# Reshaping a nanobody's interface with a BrnT family toxin

The target was a bacterial BrnT family toxin.

Target sequence: MLKGELEIDGLFEWWSDKNEANIKKHHYSFKEVEKIFNDPYFYEIYDIEHSDEEQARYFGLGIIEEKCLVLQVSYTEEERIHIITARDATPKEREVYFERLRRAYC

Starting nanobody, numbered sequentially along its chain: QVQLQESGGGLVQAGGSLRLSCAASGTSRRIWYMGWYRQAPGKEREFVATITILGGTLYADSVKGRFTISRDNAKNTVYLQMNSLKPEDTAVYYCAVSLKPSGEDLYWGQGTQVTVSS

Predicted starting complex, target first:
Amino acid sequence: MLKGELEIDGLFEWWSDKNEANIKKHHYSFKEVEKIFNDPYFYEIYDIEHSDEEQARYFGLGIIEEKCLVLQVSYTEEERIHIITARDATPKEREVYFERLRRAYC
Amino acid sequence: QVQLQESGGGLVQAGGSLRLSCAASGTSRRIWYMGWYRQAPGKEREFVATITILGGTLYADSVKGRFTISRDNAKNTVYLQMNSLKPEDTAVYYCAVSLKPSGEDLYWGQGTQVTVSS
Repeated sequence: MLKGELEIDGLFEWWSDKNEANIKKHHYSFKEVEKIFNDPYFYEIYDIEHSDEEQARYFGLGIIEEKCLVLQVSYTEEERIHIITARDATPKEREVYFERLRRAYC
Repeated sequence: QVQLQESGGGLVQAGGSLRLSCAASGTSRRIWYMGWYRQAPGKEREFVATITILGGTLYADSVKGRFTISRDNAKNTVYLQMNSLKPEDTAVYYCAVSLKPSGEDLYWGQGTQVTVSS
């Protein structure tokens, strides 16, 4: 499959075809997902399965304050945050996010 | 690499105010978190406040409503406005920064003394 274009938005970047696929599959655009990185409780988890010596890959758990929804984002970081996918957190991931903070679910 | 220059500490009477500053240099990378920790004599270093590069803030419960954190991204400088100071706020205040969205791998300043007298 052909890659889309590299889209750059400040601190963030992504491939346009990945963004389009994410909207279709998970119903989030990467643009709206950027704000979970503003969550001071954002929780980064190293993705050992997809990381290698050349590039570290991460999962992040963060909340959109106005929606009270925990999202899971997959990304890499070098010059910018390169967003790969974003979706709702699973119930287990939601538990991890809130248990770490000793916080009731919204 | 990352170098942190703190200023603004001192002696102040209870109920007074101080403003701490910390300038970061020595890196071309974006600084995702800038924040403050403190350590009182005989106690562990504790979190005070942090601010993300996007402006999101977090405060320790003990300082909410009294302290305000802010940053100037153009100057890579973080500020802590401390109002309604109490003797319990007496501590060495440390600037800390992270270059990661995770807030891990903190770089630390040398600390500045804040003393609040009765």

Every structure and outcome here reflects a computed view of the interface, and none was measured in a laboratory.

## The CDR2 and CDR1 surface

The first mutant, with isoleucine in place of the binder's Leu54 in CDR2, was predicted to be detrimental to binding relative to the starting design, the first incumbent. Leucine had packed against the target's Leu11, Phe12, Phe37 and Asn38, whereas the mutant could not be placed with confidence. Isoleucine is just as hydrophobic but branches nearer the backbone, so shape probably mattered.

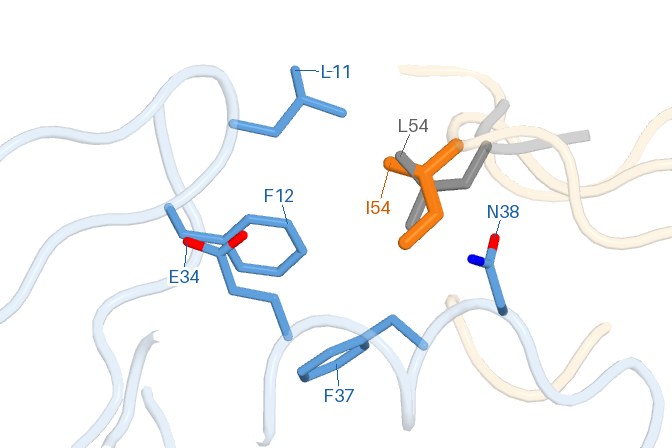
Isoleucine in place of Leu54 near target Leu11, Phe12, Phe37 and Asn38, with the old side chain gray, the new one orange and the target blue. Dashes in these pictures mark polar contacts in a single prediction; the description keeps to bonds found in a majority of the models.

With glutamate in place of Thr52 and tyrosine in place of Thr57 in CDR2, plus arginine in place of Ser102 in CDR3, predicted affinity fell sharply. Thr52 had hydrogen-bonded to target Asn38 and rested on Pro40, Thr57 had grazed that proline, and Ser102 had lain against target Glu44. No reliable pose emerged to show which substitution was responsible.

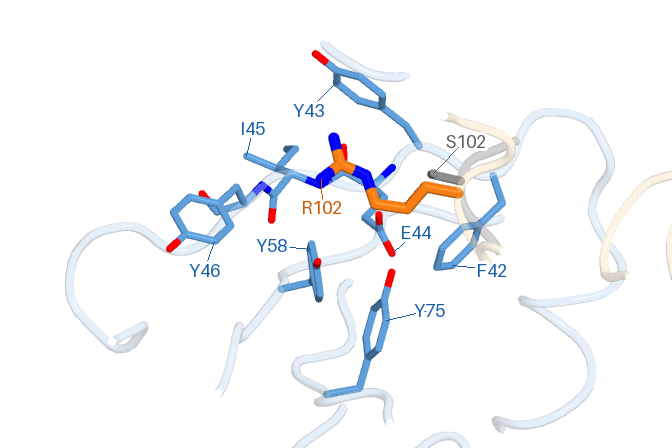
Arginine in place of Ser102, laid onto the incumbent's pose near target Phe42, Tyr43 and Glu44.

Tryptophan in place of Arg29 and threonine in place of Arg30 in CDR1, with tyrosine in place of Leu58 in CDR2, gave a binder predicted to be looser than the incumbent. Arg29 had no steady partner, but Arg30 had packed against target Leu11 and hydrogen-bonded to the Glu79 backbone, while Leu58 had covered target Pro40 and Tyr41. The mutant's pose was uncertain, though threonine may have lacked arginine's reach.

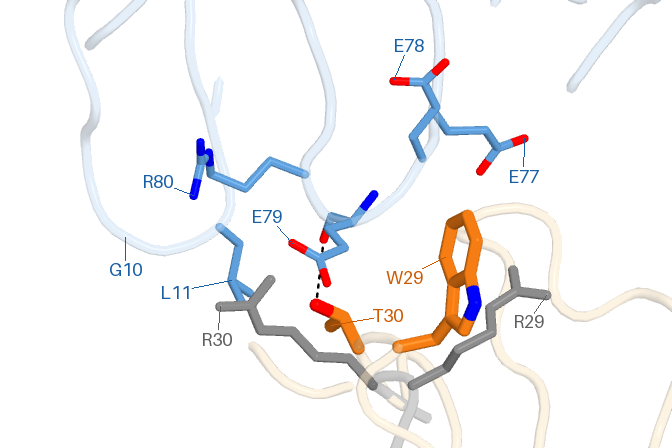
Tryptophan in place of Arg29 and threonine in place of Arg30, near target Leu11 and Glu79.

Tyrosine in place of Trp32 and phenylalanine in place of Tyr33 in CDR1, with leucine in place of Gly55 in CDR2, seemed to disfavor the modelled complex. Trp32 had spanned the target's hydrophobic Leu11, Phe37 and Ile81, Tyr33 had met Pro40, and Gly55 had brushed Asn38. A smaller ring might cover that patch less well, but the pose was unresolved and no substitution was isolated.

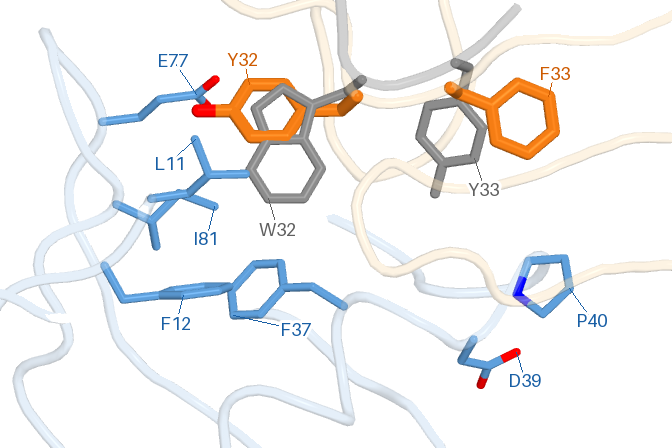
Tyrosine in place of Trp32 and phenylalanine in place of Tyr33, near target Leu11, Phe37, Pro40 and Ile81.

## CDR3 and the contacts around the target's Asn38

Lysine in place of Pro101 in CDR3 was predicted to be about equivalent to the incumbent, which stayed. Proline had packed against target Phe42 and Glu77. Lysine lay along the target's Phe37, Phe42, Glu44, Tyr75 and Ile81, forming salt bridges with Glu44 and Glu77. The cost of shedding water from those charges and losing proline's rigidity may have offset the added contacts.

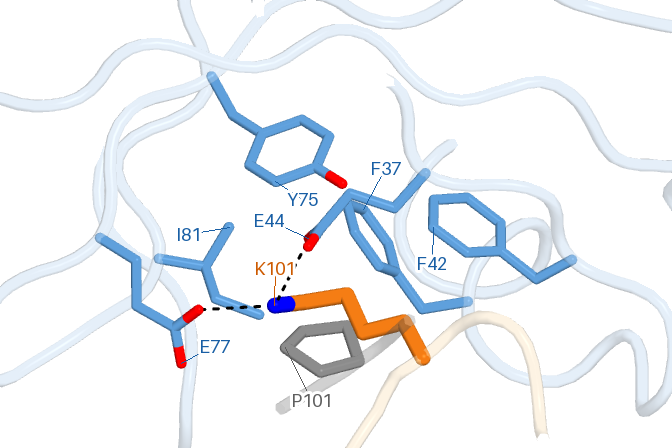
Lysine in place of Pro101, near target Phe37, Phe42, Glu44, Tyr75, Glu77 and Ile81.

Serine in place of Leu54 was likely, by prediction, to impair binding. No dependable pose was found, but a small polar side chain presumably could not replace leucine's packing against target Leu11, Phe12 and Phe37.

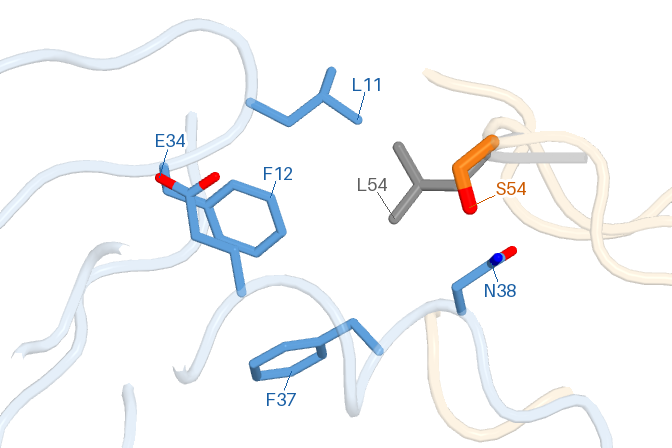
Serine in place of Leu54, laid onto the incumbent's pose near target Leu11, Phe12 and Phe37.

With serine in place of Arg29, leucine in place of Tyr33 and glutamine in place of Gly56 in CDR2, computed affinity fell. The binding geometry became uncertain. Arg29 had offered no steady contact, so removing the ring beside target Pro40 or disturbing Gly56's backbone hydrogen bond to target Asn38 seemed likelier causes.

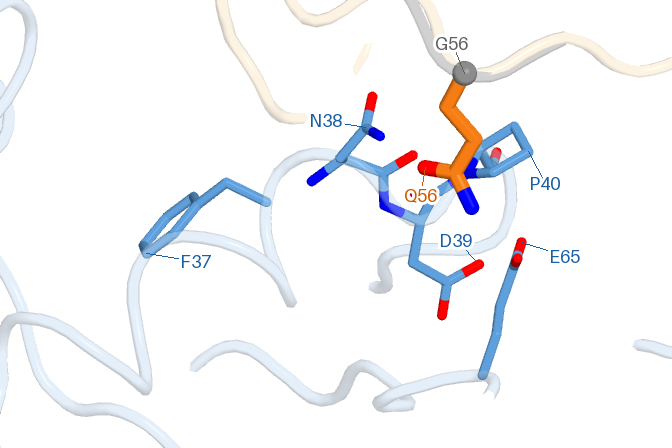
Glutamine in place of Gly56, laid onto the incumbent's pose near target Asn38, Asp39 and Pro40.

Arginine in place of Ser102, this time alone, gave a binder predicted to be tighter, and it became the incumbent. Like serine, arginine packed against target Glu44. Its positive charge may have suited that acidic neighbor, although no salt bridge appeared. Elsewhere, the binder's Leu58 and framework Phe47 gained contact with target Tyr105. By inference, the earlier triple mutant had suffered from its substitutions at binder positions 52 or 57.

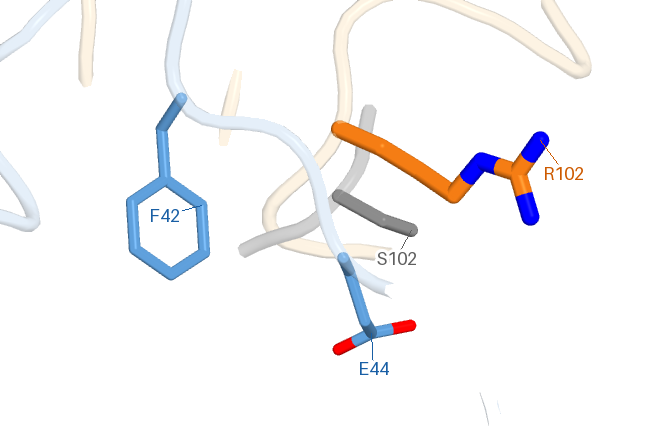
Arginine in place of Ser102, near target Phe42 and Glu44.

## CDR2 and CDR3 around the target's Pro40 and Phe42

Relative to this incumbent, phenylalanine in place of Leu58 seemed to disfavor the predicted complex. Leucine had nestled among the target's Pro40, Tyr41 and Tyr105. The mutant had no trustworthy pose, and a broad, flat ring may have fitted poorly among those three rings.

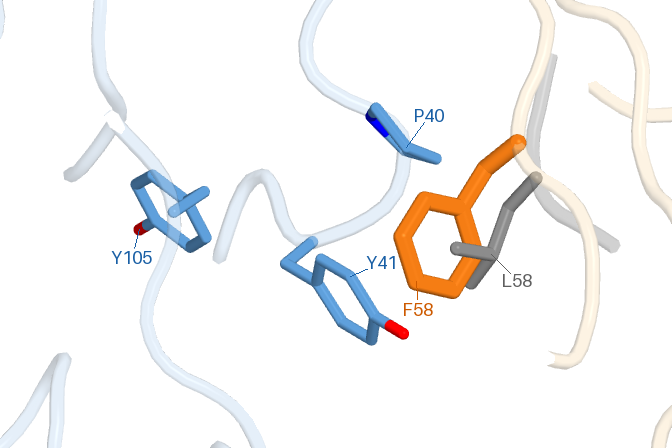
Phenylalanine in place of Leu58, near target Pro40, Tyr41 and Tyr105.

A mutant combining asparagine in place of Gly55, phenylalanine in place of Leu58 and lysine in place of Leu99 in CDR3 was predicted to be far weaker. Gly55 and Leu99 had only skimmed target Asn38 and Glu77, respectively. Phenylalanine was already unfavorable alone, and with no settled pose, any further harm could not be assigned.

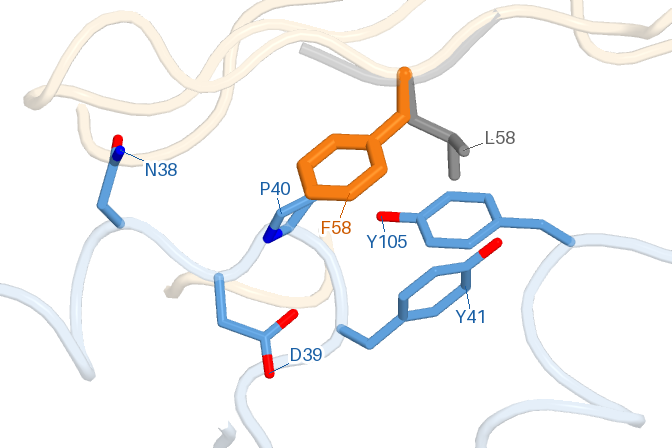
Phenylalanine in place of Leu58, laid onto the incumbent's pose near target Pro40, Tyr41 and Tyr105.

Leucine in place of Gly56 was predicted to be strongly detrimental to binding. Glycine had hydrogen-bonded through its backbone to target Asn38, and the mutant could not be positioned reliably. Glycine permits close approaches and unusual backbone angles, so a bulky side chain may have obstructed that bond, as glutamine might have done earlier.

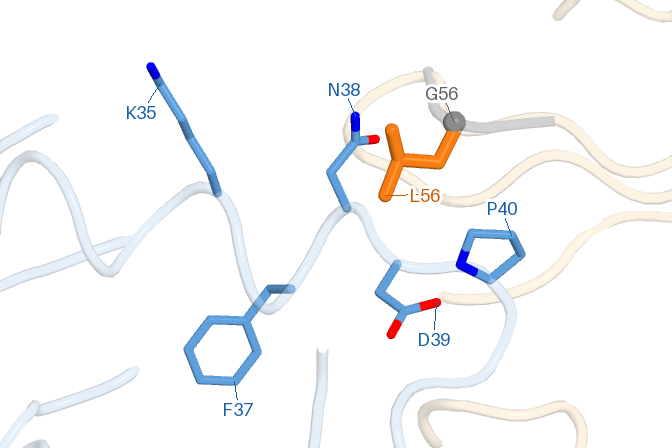
Leucine in place of Gly56, laid onto the incumbent's pose near target Phe37, Asn38 and Pro40.

With valine in place of Pro101, modelled affinity dropped steeply. Proline had rested against target Phe42 and Glu44, while valine left the pose in doubt. Since lysine had been tolerated, proline was not indispensable. Valine perhaps gave up the ring's constraint without offering lysine's compensating reach and charge.

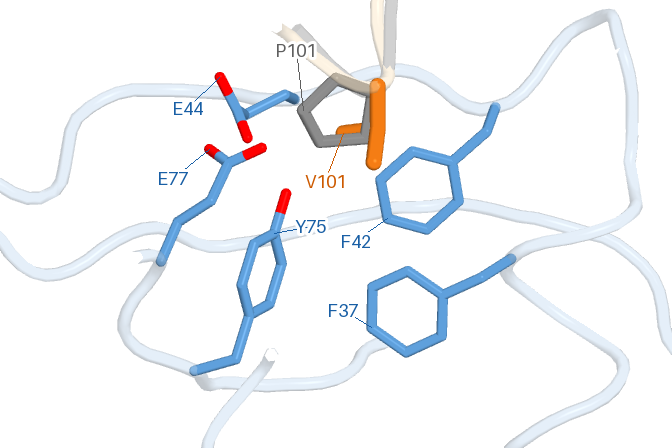
Valine in place of Pro101, near target Phe42, Glu44 and Glu77.

Asparagine in place of Leu58 produced a binder expected to be much looser than the incumbent. No convincing pose was obtained. Asparagine is close to leucine in size, but its polar amide probably suited the rings of target Pro40, Tyr41 and Tyr105 poorly. Together with phenylalanine's result, this suggested a need for both hydrophobicity and fit.

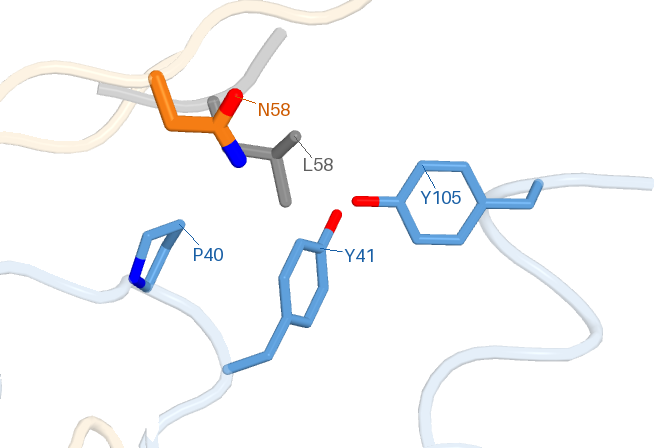
Asparagine in place of Leu58, near target Pro40, Tyr41 and Tyr105.

Proline in place of Gly103 in CDR3 seemed to favor the modelled complex strongly, and this mutant became the incumbent. Glycine had hardly reached the target's Arg100 and Tyr105, whereas proline packed against Tyr105. Its ring may have both stiffened the loop and supplied a nonpolar face for the tyrosine. The binder's Trp32 and Thr52 also gained packing with target Phe12 and Asn38, respectively, although binder Arg30 moved near the like-charged target Arg80.

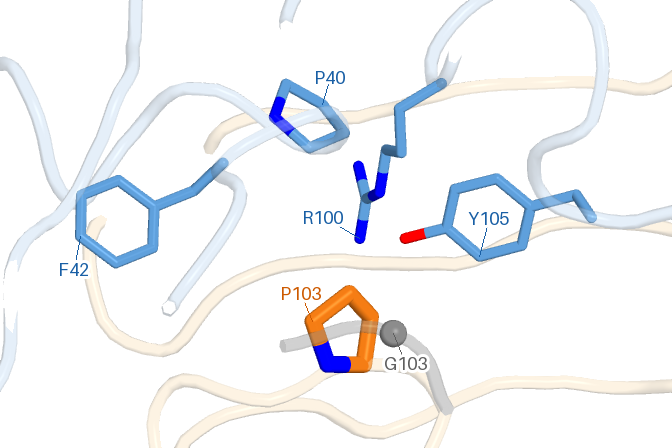
Proline in place of Gly103, near target Pro40, Phe42, Arg100 and Tyr105.

## The target's hydrophobic patches and its Glu44 strand

Arginine in place of Leu54 was predicted to bind far more weakly than the incumbent, in which leucine lay against target Phe37 and Asn38. The mutant's placement was uncertain. A long, charged side chain was presumably a poor match for a site that had favored leucine over isoleucine and serine.

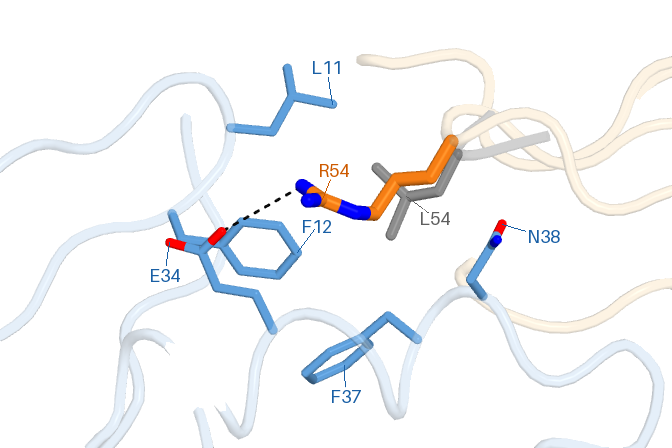
Arginine in place of Leu54, near target Leu11, Phe12, Phe37 and Asn38.

Arginine in place of Lys100, aspartate in place of Glu104 and asparagine in place of Asp105, all in CDR3, were together predicted to benefit binding and were carried forward. Lysine had scarcely met target Glu77, but arginine formed salt bridges with both Glu44 and Glu77, plausibly helped by its broad charged tip. Binder position 104 exchanged a salt bridge with the target's Arg100 for a hydrogen bond to target Tyr43, and position 105 still had no steady partner.

Elsewhere, binder Arg30 left target Arg80 and paired with Glu77. The binder's Tyr33 and Pro101 gained hydrogen bonds to the backbones of target Phe42 and Glu44, respectively, while Trp32 and Pro101 lost some packing. No single substitution could be credited.

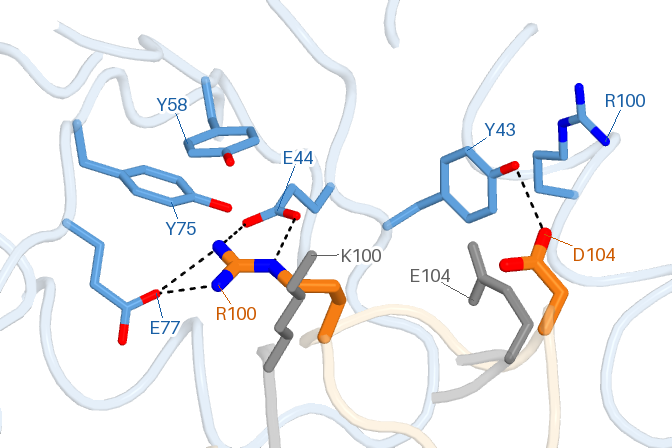
Arginine in place of Lys100 and aspartate in place of Glu104, near target Tyr43, Glu44, Glu77 and Arg100.

With tryptophan in place of Thr50, tryptophan in place of Ile53 and isoleucine in place of Leu58, all in CDR2, predicted affinity fell markedly. Trp50 kept threonine's packing against target Tyr105 and added a hydrogen bond to it. However, Trp53 only grazed target Leu11, where isoleucine had packed, and Ile58 kept target Pro40 and Tyr41 but lost Tyr105. Binder Tyr33 also lost its bond to the target's Asp39 backbone. The larger rings may have unsettled a close fit.

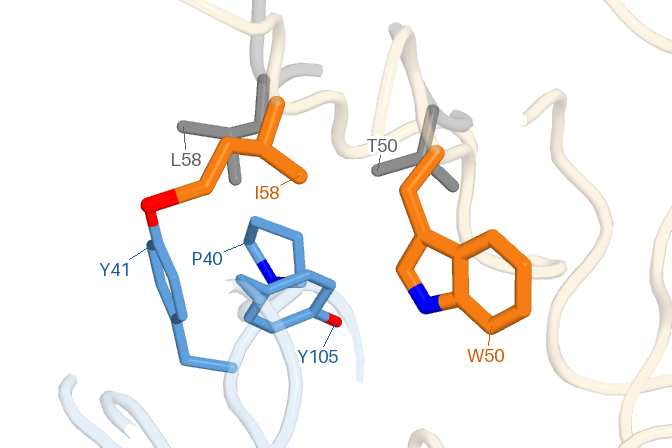
Tryptophan in place of Thr50 and isoleucine in place of Leu58, near target Pro40, Tyr41 and Tyr105.

Glutamine in place of Tyr33, methionine in place of Arg100 and glutamine in place of Asp104 gave a binder predicted to be far looser. Gln33 packed against target Pro40 and bonded to its backbone, replacing tyrosine's bonds to the Asp39 and Phe42 backbones. Met100 settled against target Phe37 and Tyr75, without arginine's salt bridges. Gln104 traded the hydrogen bond with target Tyr43 for packing on Tyr43 and Glu44 and a bond to the Glu44 backbone. Binder Trp32 also lost target Ile81. The new contacts apparently could not replace the old network.

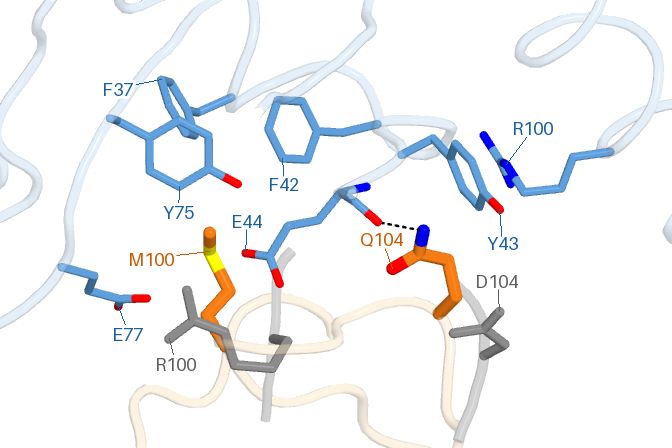
Methionine in place of Arg100 and glutamine in place of Asp104, near target Phe37, Tyr43, Glu44, Tyr75 and Glu77.

Phenylalanine in place of Leu54, serine in place of Arg102 and glycine in place of Pro103 seemed to disfavor the computed complex greatly. Phe54 retained leucine's contacts and added target Leu11. Ser102 kept its packing against target Glu44 but lost arginine's hydrogen bonds to Tyr43 and the Glu44 backbone, and Gly103 gave up proline's packing on target Tyr43, Ala104 and Tyr105. The binder's Tyr33, Pro101 and Asp104 also lost hydrogen bonds. Reversing two favorable substitutions probably drove the decline, leaving phenylalanine's own effect unknown.

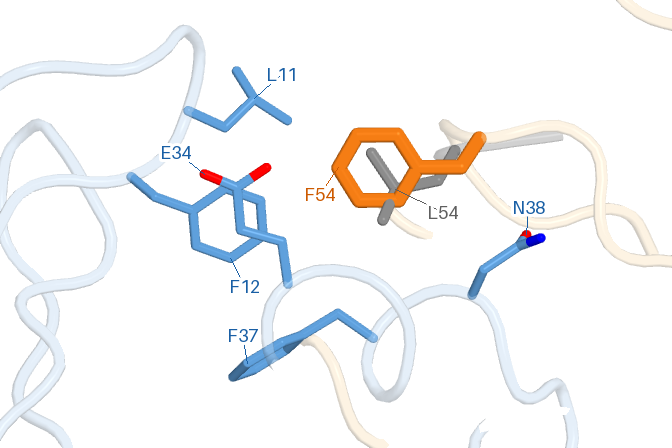
Phenylalanine in place of Leu54, near target Leu11, Phe12, Phe37 and Asn38.

## The interface as a whole

The best design overall carried Arg100, Arg102, Pro103, Asp104 and Asn105, all in CDR3. It was predicted to bind far better than the starting nanobody, with a confidently modelled interface.

Final sequence: QVQLQESGGGLVQAGGSLRLSCAASGTSRRIWYMGWYRQAPGKEREFVATITILGGTLYADSVKGRFTISRDNAKNTVYLQMNSLKPEDTAVYYCAVSLRPRPDNLYWGQGTQVTVSS

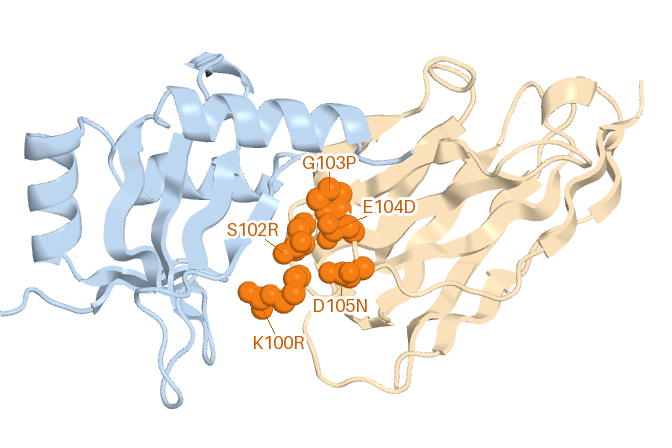
The final complex, with the target pale blue, the binder pale orange and side chains differing from the start as orange spheres.

The predictions favored nonpolar cover for the target's Leu11, Phe12, Phe37 and Ile81, shared among the binder's Trp32, Ile53 and Leu54. Beside target Asn38, they favored keeping Thr52 and Gly56 as compact hydrogen-bonding partners, with Tyr33 reaching the nearby target backbone. Around target Pro40, Tyr41 and Tyr105, they preferred Leu58, with Phe47, Thr50 and a rigid Pro103 also packing against that last tyrosine. Along target Tyr43, Glu44 and Glu77, they favored long, positive side chains at binder positions 30, 100 and 102, supported by hydrogen bonds from Pro101's backbone and Asp104. Of the retained substitutions, only Arg102 and Pro103 were shown to help individually.

The predictions argued against isoleucine, serine or arginine at binder position 54, bulk at 56, phenylalanine or asparagine at 58, and valine at 101. They favored preserving CDR2's close fit while giving CDR3 rigidity and charge matched to the target's glutamates.